# Shaping a helical minibinder against FliJ

The starting design is a helical minibinder of 91 residues, rich in lysine, glutamate and phenylalanine. Its target is the flagellar protein FliJ from Chloroflexota. At the outset, modelling cannot say with any assurance where on FliJ the binder sits.

Target sequence: MPPKFSLQSVLDVRRGRVELLEIELGRLMTARQEMEMRLLSLQEFQRDLLEQLKDAQLGEIDLSKIGLIRLNLWQVNTYMENVSLELARLTREAGEKRLELVQAKQSEETLEILKQKRHEAYQAEQAQIEARAQDDLYIARAFRNQQQGA

Starting binder sequence: MIEKLIKKAKKDFEKFIKDFKNAKTLEEFEKYKKKATKKMFEIFLEMYILLKSGGNSDEFGDDYEEVAEEEFEVFKAMLKILQEKFEPEEE

The two are predicted to dock like this:
């Protein structure tokens, strides 16, 4: 019966940390993707508003419409700045979390490898013990046969 | 769903006009103006995001244009109320 791995509780903690970091990184990556899509939408909206502004200045000018378009352009710029700041924050946090995850995975993998090596060493020792017992039985049986033939 | 966003937008637009009419000072009106313009823009942005995620540009285009026309009417009402309540009459 194989012995329990003496560092199993440490391995369990390291496995838990990897899982937690993977979940956190996934949340950050999803949030970052949403902000990237929002920024792209704002950029497209900005281009549309700029085209509307150019068209509104052709022919008879409606100052109320130009005023609304300019207000919306100001809002687009403000939101793009806010989204860009949030995107930078999420990018930094995801990068930090990814580094933590790599380190946690390396730490966990080191113990996984140690556990596997100890399991393999145990199996090899059990096979050697069985082979030696078979050899001893054979030698003892051969020795007794030699003595009795006598 | 886009229908829920349009229903909410129309309700919000009606509220904005009511707020503009109820403003008693220029300072109060400017606070309502800031709130309304920010919220109207957030609605447009949300509609734009739904367009990109839904992939149905023909239906979205008509709905988007309808909301844009209503936003313009709210903006015109705001300017009219500002002129009538808070700006001196032209001499």
């Amino acid at each position: 019966m194989p012995p329990k791995f003496s560092l199993q509780s440490v391995l369990d903690v390291r496995r838990g940390r990897v899982e937690l970091l993977e979940i956190e990184l996934g949340r950050l990556m999803t949030a970052r993707q949403e902000m990237e899509m929002r920024l792209l939408s704002l950029q497209e909206f900005q281009r549309d508003l700029l085209e509307q502004l150019k068209d509104a200045q052709l022919g008879e000018i409606d100052l109320s419409k130009i005023g609304l378009i300019r207000l919306n352009l100001w809002q687009v710029n403000t939101y793009m700045e806010n989204v860009s700041l949030e995107l930078a924050r999420l990018t930094r946090e995801a990068g930090e979390k990814r580094l933590e995850l790599v380190q946690a995975k390396q730490s966990e993998e080191t113990l996984e490898i140690l556990k596997q090596k100890r399991h393999e060493a145990y199996q090899a020792e059990q096979a050697q013990i069985e082979a030696r017992a078979q050899d001893d039985l054979y030698i003892a049986r051969a020795f007794r046969n030699q003595q009795q033939g006598a | 769903m886009i229908e829920k966003l349009i229903k909410k937008a129309k309700k919000d637009f009606e509220k904005f006009i009511k707020d503009f009419k109820n403003a008693k000072t220029l300072e109060e009106f400017e606070k309502y103006k800031k709130k309304a313009t920010k919220k109207m823009f957030e609605i447009f942005l949300e509609m734009y995001i739904l367009l990109k995620s839904g992939g149905n540009s023909d239906e979205f285009g008509d709905d988007y244009e309808e909301v844009a026309e209503e936003e313009f009417e709210v903006f015109k009402a705001m300017l009219k109320i500002l002129q009538e309540k808070f700006e001196p009459e032209e001499e």

All structures and binding outcomes described here are computational estimates, and none has been measured. Each candidate is made from the best design so far, the incumbent, and is compared with it. Mutations always refer to the binder.

## Side chains along the second and third helices

In terms of binding the target, F41M, in the binder's second helix, presumably makes the candidate inferior to the incumbent. Methionine keeps the position hydrophobic but replaces a flat, rigid ring with a flexible chain. Neither version has a dependable placement on FliJ, so no particular contact can be blamed. The starting design is retained.

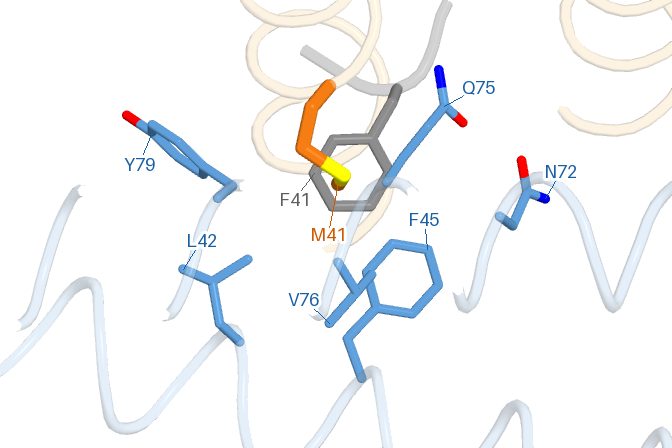
F41M near target F45, N72, Q75, V76 and Y79, with the old side chain in gray, the new one in orange and target residues in blue. Here and below, any dashes link polar atoms that lie close in one sampled model; the text counts only contacts that most of the models share.

Judged against the incumbent, F75K, in the third helix, is predicted to confer diminished binding. A nonpolar ring gives way to a charged side chain, which is generally costly to bury. The complex remains unresolved, however, so the structure cannot confirm that explanation. F75 stays.

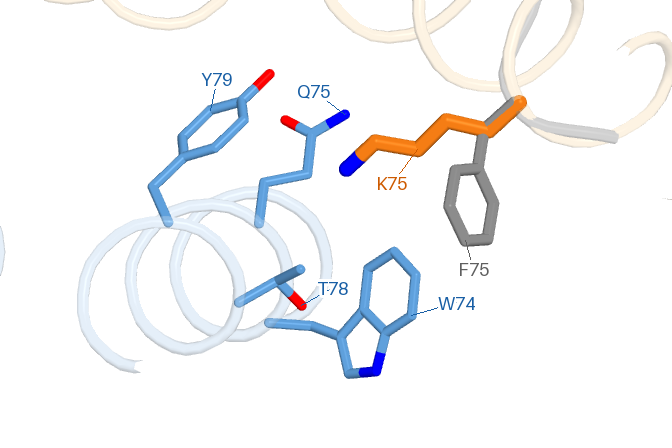
F75K with target W74, Q75, T78 and Y79, the old binder superimposed on the new pose.

In silico, F41I + E42Q + F44V should lower affinity for the target. This candidate exchanges two rings in the second helix for β-branched side chains, which tend to suit helices less well, and removes a negative charge. With three simultaneous changes and no reliable binding mode, the loss cannot be assigned to any one of them. All three are dropped.

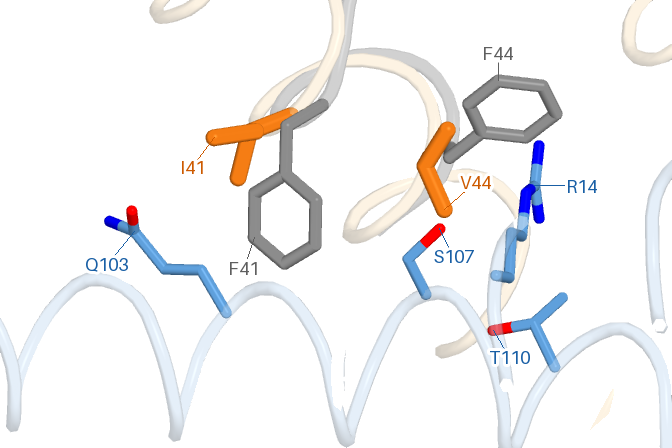
F41I and F44V with target R14, Q103, S107 and T110, the old binder superimposed on the new pose.

The F41A candidate is expected to bind more weakly than the incumbent. Alanine favors a helix but offers very little surface, and the binder's position is still uncertain. Since methionine also fell short here, something about the phenylalanine ring may be useful, and F41 is kept.

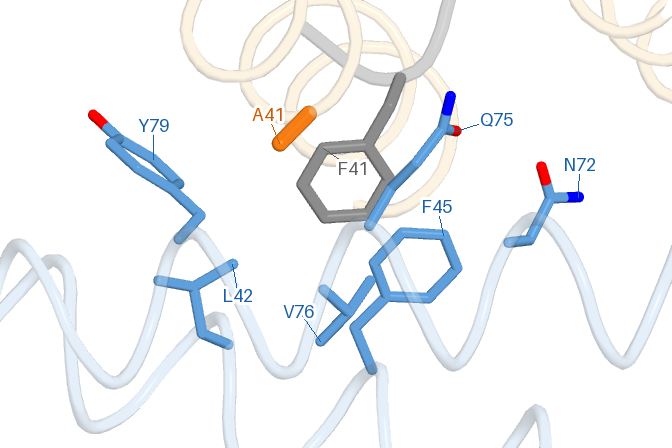
F41A beside target L42, F45, N72, Q75, V76 and Y79.

As a binder, the K52N candidate is presumably inferior to the incumbent. The mutation shortens a side chain in the second helix and removes its positive charge. Asparagine is also a poorer helix former than lysine, but there are no trustworthy contacts from which to work out the cause. The lysine remains.

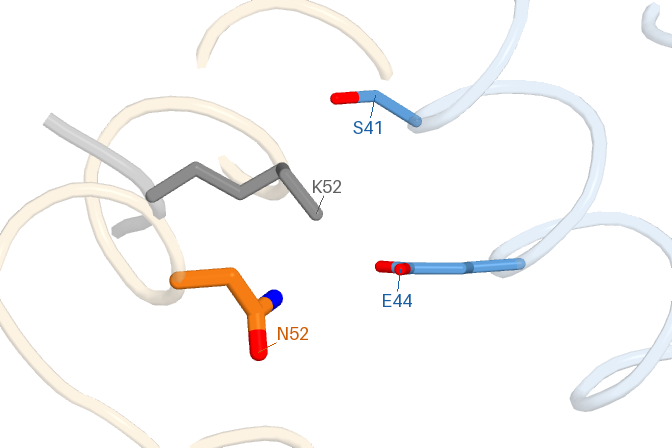
K52N near target S41 and E44.

Relative to the incumbent, K76M is modelled as weakening binding. Methionine has roughly the reach of this third-helix lysine but cannot form a salt bridge. The charge may therefore matter, although neither design settles clearly enough on FliJ to reveal a partner for it. The mutation is set aside.

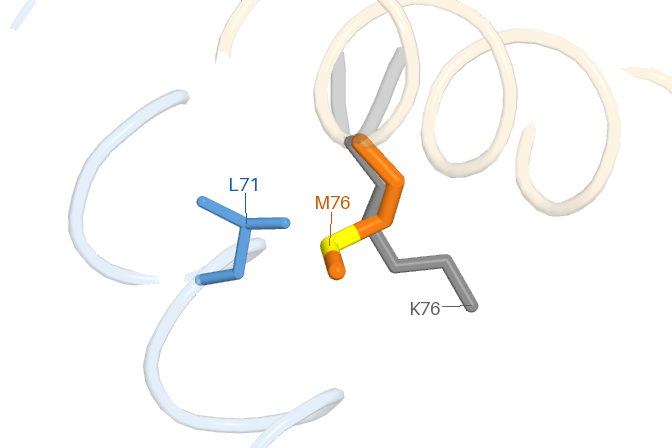
K76M with target L71, the old binder superimposed on the new pose.

By calculation, Y48K should reduce affinity. It takes a broad aromatic surface from the second helix and puts a flexible cation in its place. The binding site is undefined before and after, leaving the loss without a structural explanation. Y48 is retained.

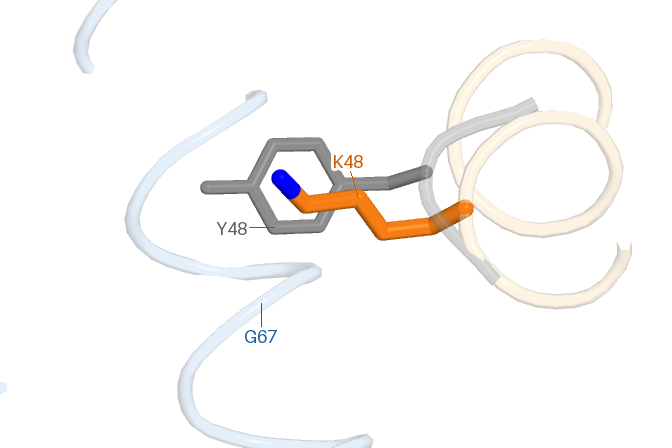
Y48K with target G67, the old binder superimposed on the new pose.

For K38Y + L45I + K52Y, predicted binding is weaker than that of the incumbent. Two lysines in the second helix become tyrosines, and the leucine between them becomes its β-branched isomer. The added aromatic surface does not yield a well-defined complex, and the three effects cannot be separated. The starting design is still the incumbent.

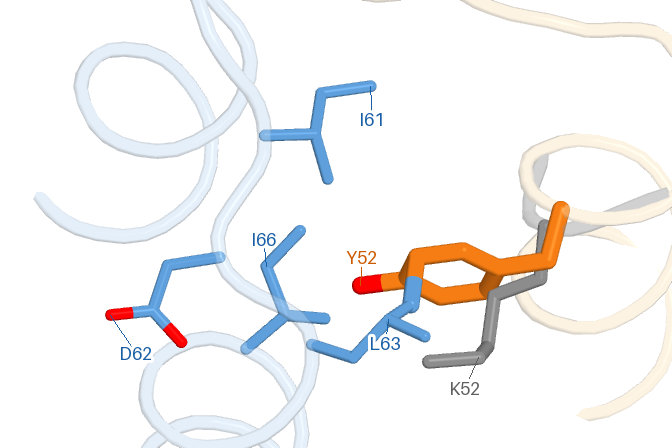
K52Y with target I61, D62, L63 and I66, the old binder superimposed on the new pose.

## The face of the third helix and the neighboring rim

Where binding is concerned, F75Y presumably makes the candidate superior to the incumbent. The model now places the binder with confidence, with Y75 lying against target S64, G67 and L68. A glycine leaves a shallow space on a helix surface, which can suit a flat ring.

Tyrosine keeps the ring that lysine lacked and adds a hydroxyl that phenylalanine lacked. One reading is that this partly polar spot prefers an aromatic side chain with a polar edge, although no hydrogen bond from the hydroxyl is seen. F75Y is carried forward.

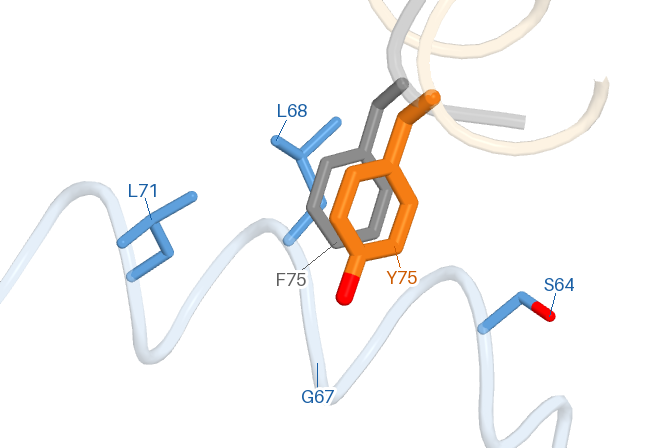
F75Y beside target S64, G67, L68 and L71.

Judged against the new incumbent, A68R is predicted to confer greatly improved binding. The alanine, in the third helix, makes no consistent contact with FliJ. Arginine reaches across and forms hydrogen bonds with target Q52 and N72. Its guanidinium group carries several donors, well suited to the carbonyl oxygens of glutamine and asparagine.

The surrounding interface adjusts too. Binder F44 meets target L49, binder Y48 meets target D48, and binder E69 forms a salt bridge with target K65. Meanwhile, binder E71 leaves target L68 and binder F72 leaves target S64. The arginine probably acts as an anchor that sets the fit of both binder helices. A68R joins the incumbent.

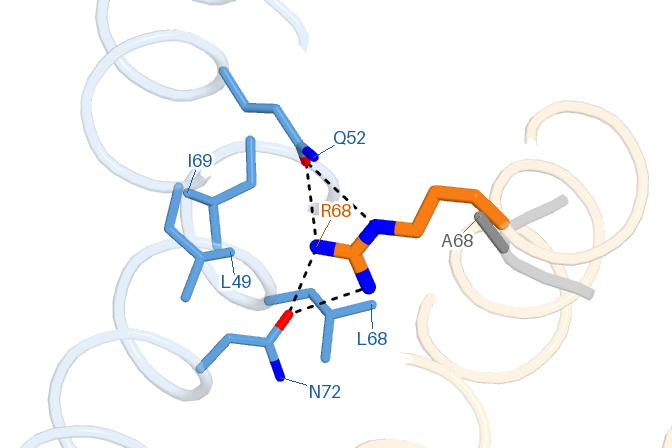
A68R among target L49, Q52, L68, I69 and N72.

In silico, K38E should leave affinity essentially unaltered. The lysine, in the second helix, only grazes target Q75 and Y79, and the glutamate just brushes Q75. Such tolerance of a charge reversal suggests a position on the rim, exposed mostly to solvent. The incumbent stands.

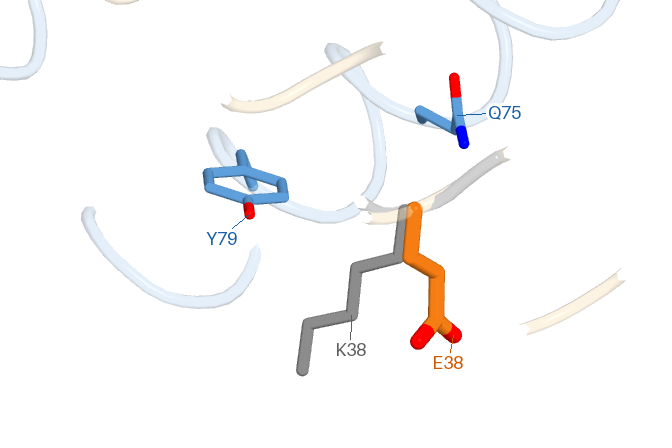
K38E near target Q75 and Y79.

The R68W candidate is expected to bind far more weakly than the incumbent. Tryptophan rests against target L49, L68 and I69, but the hydrogen bonds to target Q52 and N72 disappear. So do the salt bridge from binder E69 to target K65 and the contacts of binder F44 with target L49 and binder F72 with target I69.

Some contacts are gained: binder E42 touches target Y79, binder Y48 hydrogen bonds to target D48, and binder F72 returns to target S64. They evidently do not compensate. Both small alanine and bulky tryptophan fare much worse than arginine, which suggests that this position depends on reaching the two target amides more than on filling space. R68 is kept.

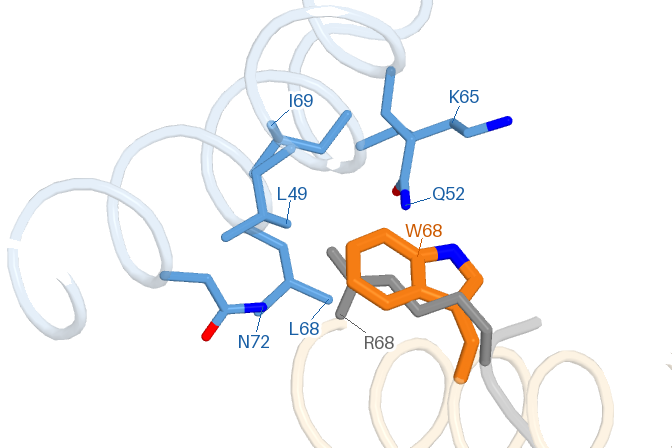
R68W among target L49, Q52, K65, L68, I69 and N72.

## The aromatic contacts and their surroundings

In terms of binding, F44A + K76R + F86W presumably makes the candidate superior to the incumbent. In the second helix, F44 lies against target F45 and L49, whereas alanine touches only F45. In the third, R76 preserves the lysine's salt bridge to target D62 and turns a simple contact with target S64 into a hydrogen bond. Binder position 86 has no lasting contact with FliJ as either phenylalanine or tryptophan.

Elsewhere, binder I49 now meets target S41, and binder Y64 gains a hydrogen bond to target Q52. The smaller residue at 44 may let the helices settle differently, and arginine may serve two polar partners better than lysine does. No candidate isolates these effects, so the credit belongs to the set, and all three mutations are carried forward.

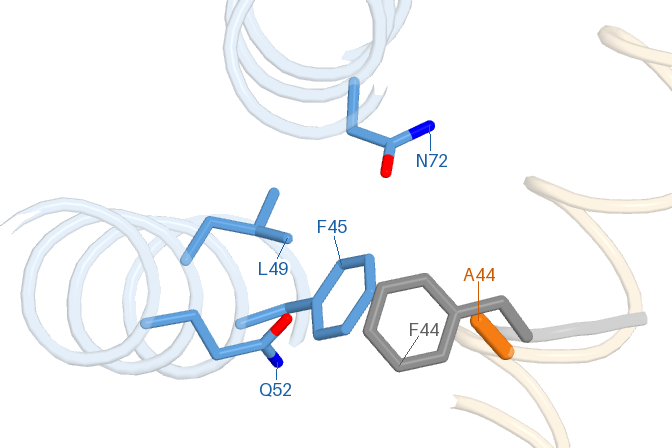
F44A near target F45, L49, Q52 and N72.

Compared with the incumbent, Y48F is predicted to confer no appreciable change in binding. The tyrosine lies across target E44, F45 and D48 and donates a hydrogen bond to the backbone of E44. Phenylalanine keeps all three neighbors but loses that bond, and binder A44 slips away from target F45. Taken with the earlier decline for lysine, this suggests that the ring matters more than its hydroxyl. The incumbent keeps Y48.

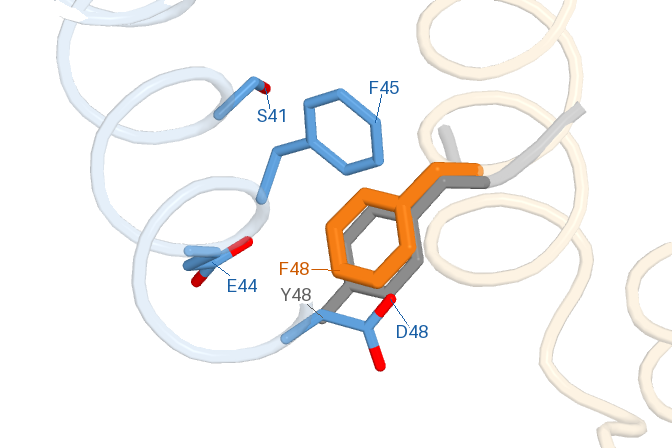
Y48F beside target S41, E44, F45 and D48.

According to the model, F72T should have little effect on affinity. This third-helix phenylalanine touches target K65, L68 and I69, while threonine reaches only K65. Binder R76 picks up some additional contact with target S64. The contacts do not readily explain why losing the ring costs so little, and they caution against assuming that every residue at an interface is essential. F72 stays.

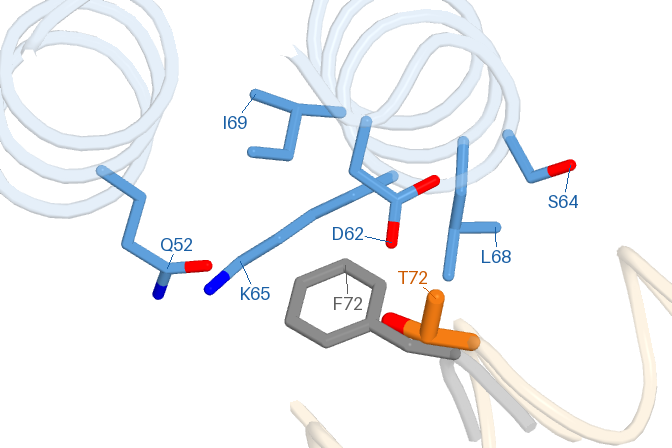
F72T near target S64, K65, L68 and I69.

When K38E is made in the present incumbent, its computed binding is on par with that of its parent. Lysine and glutamate both make only glancing contact with target Q75 and Y79. The same result in two backgrounds supports the view that this rim position is indifferent to the sign of its charge. The mutation is not adopted.

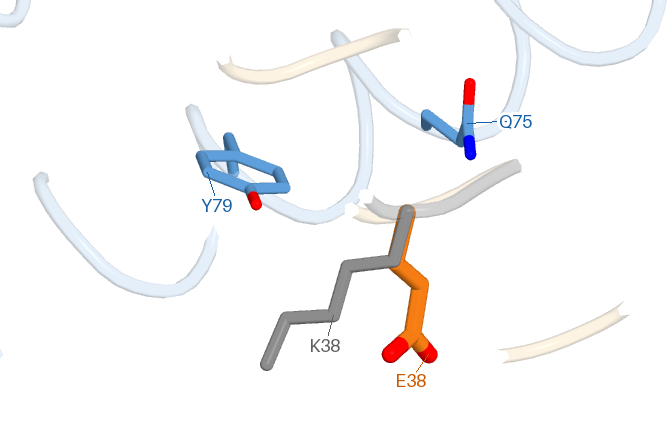
K38E beside target Q75 and Y79.

## The assembled interface

The best design overall carries F44A + A68R + F75Y + K76R + F86W. It is predicted to bind far better than the starting design, and its interface is modelled with confidence.

Final binder sequence: MIEKLIKKAKKDFEKFIKDFKNAKTLEEFEKYKKKATKKMFEIALEMYILLKSGGNSDEFGDDYEEVREEEFEVYRAMLKILQEKWEPEEE

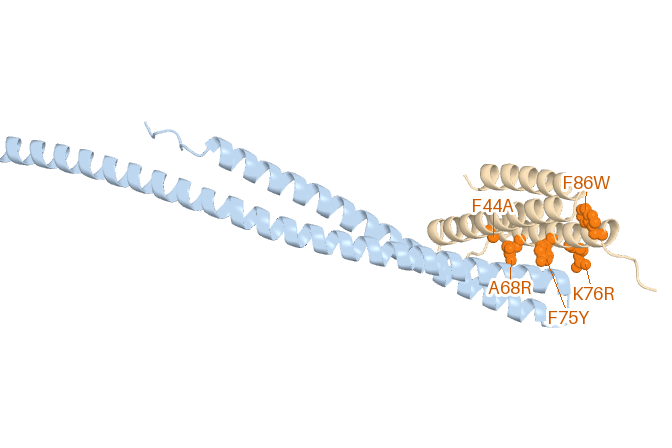
The whole final complex, with the target in pale blue, the binder in pale orange and the side chains that differ from the start as orange spheres.

## What FliJ asks of a binder

The predictions favor a binder that lays two helices against the target's S41 to Y79 region, combining nonpolar contact with well-placed polar groups. The clearest preference is for arginine at binder position 68, bridging target Q52 and N72. Binder Y64 supports it with hydrogen bonds to target D48 and Q52.

On the second helix, the models favor phenylalanine at 41, which in the final complex nestles among target F45, N72, Q75, V76 and Y79. Binder L45 adjoins target L42 and F45, and position 48 accepts either tyrosine or phenylalanine. Alanine is accommodated at 44, though it was tested only alongside other mutations. Binder T37 and E42 add hydrogen bonds to target Q75 and Y79, respectively.

On the third helix, the predictions favor tyrosine at 75, over target G67, and a positive side chain at 76, facing target D62. Binder E69 supplies the complementary charge for target K65. Binder positions 38 and 72 appear more forgiving, and W86 has no demonstrated role at the interface.

The changes to avoid, on these predictions, are alanine or tryptophan at binder position 68, methionine or alanine at 41, lysine at 48 or 75, methionine at 76 and asparagine at 52. The evidence is strongest at 68, because the other losses arose before the binder had a well-defined place on FliJ.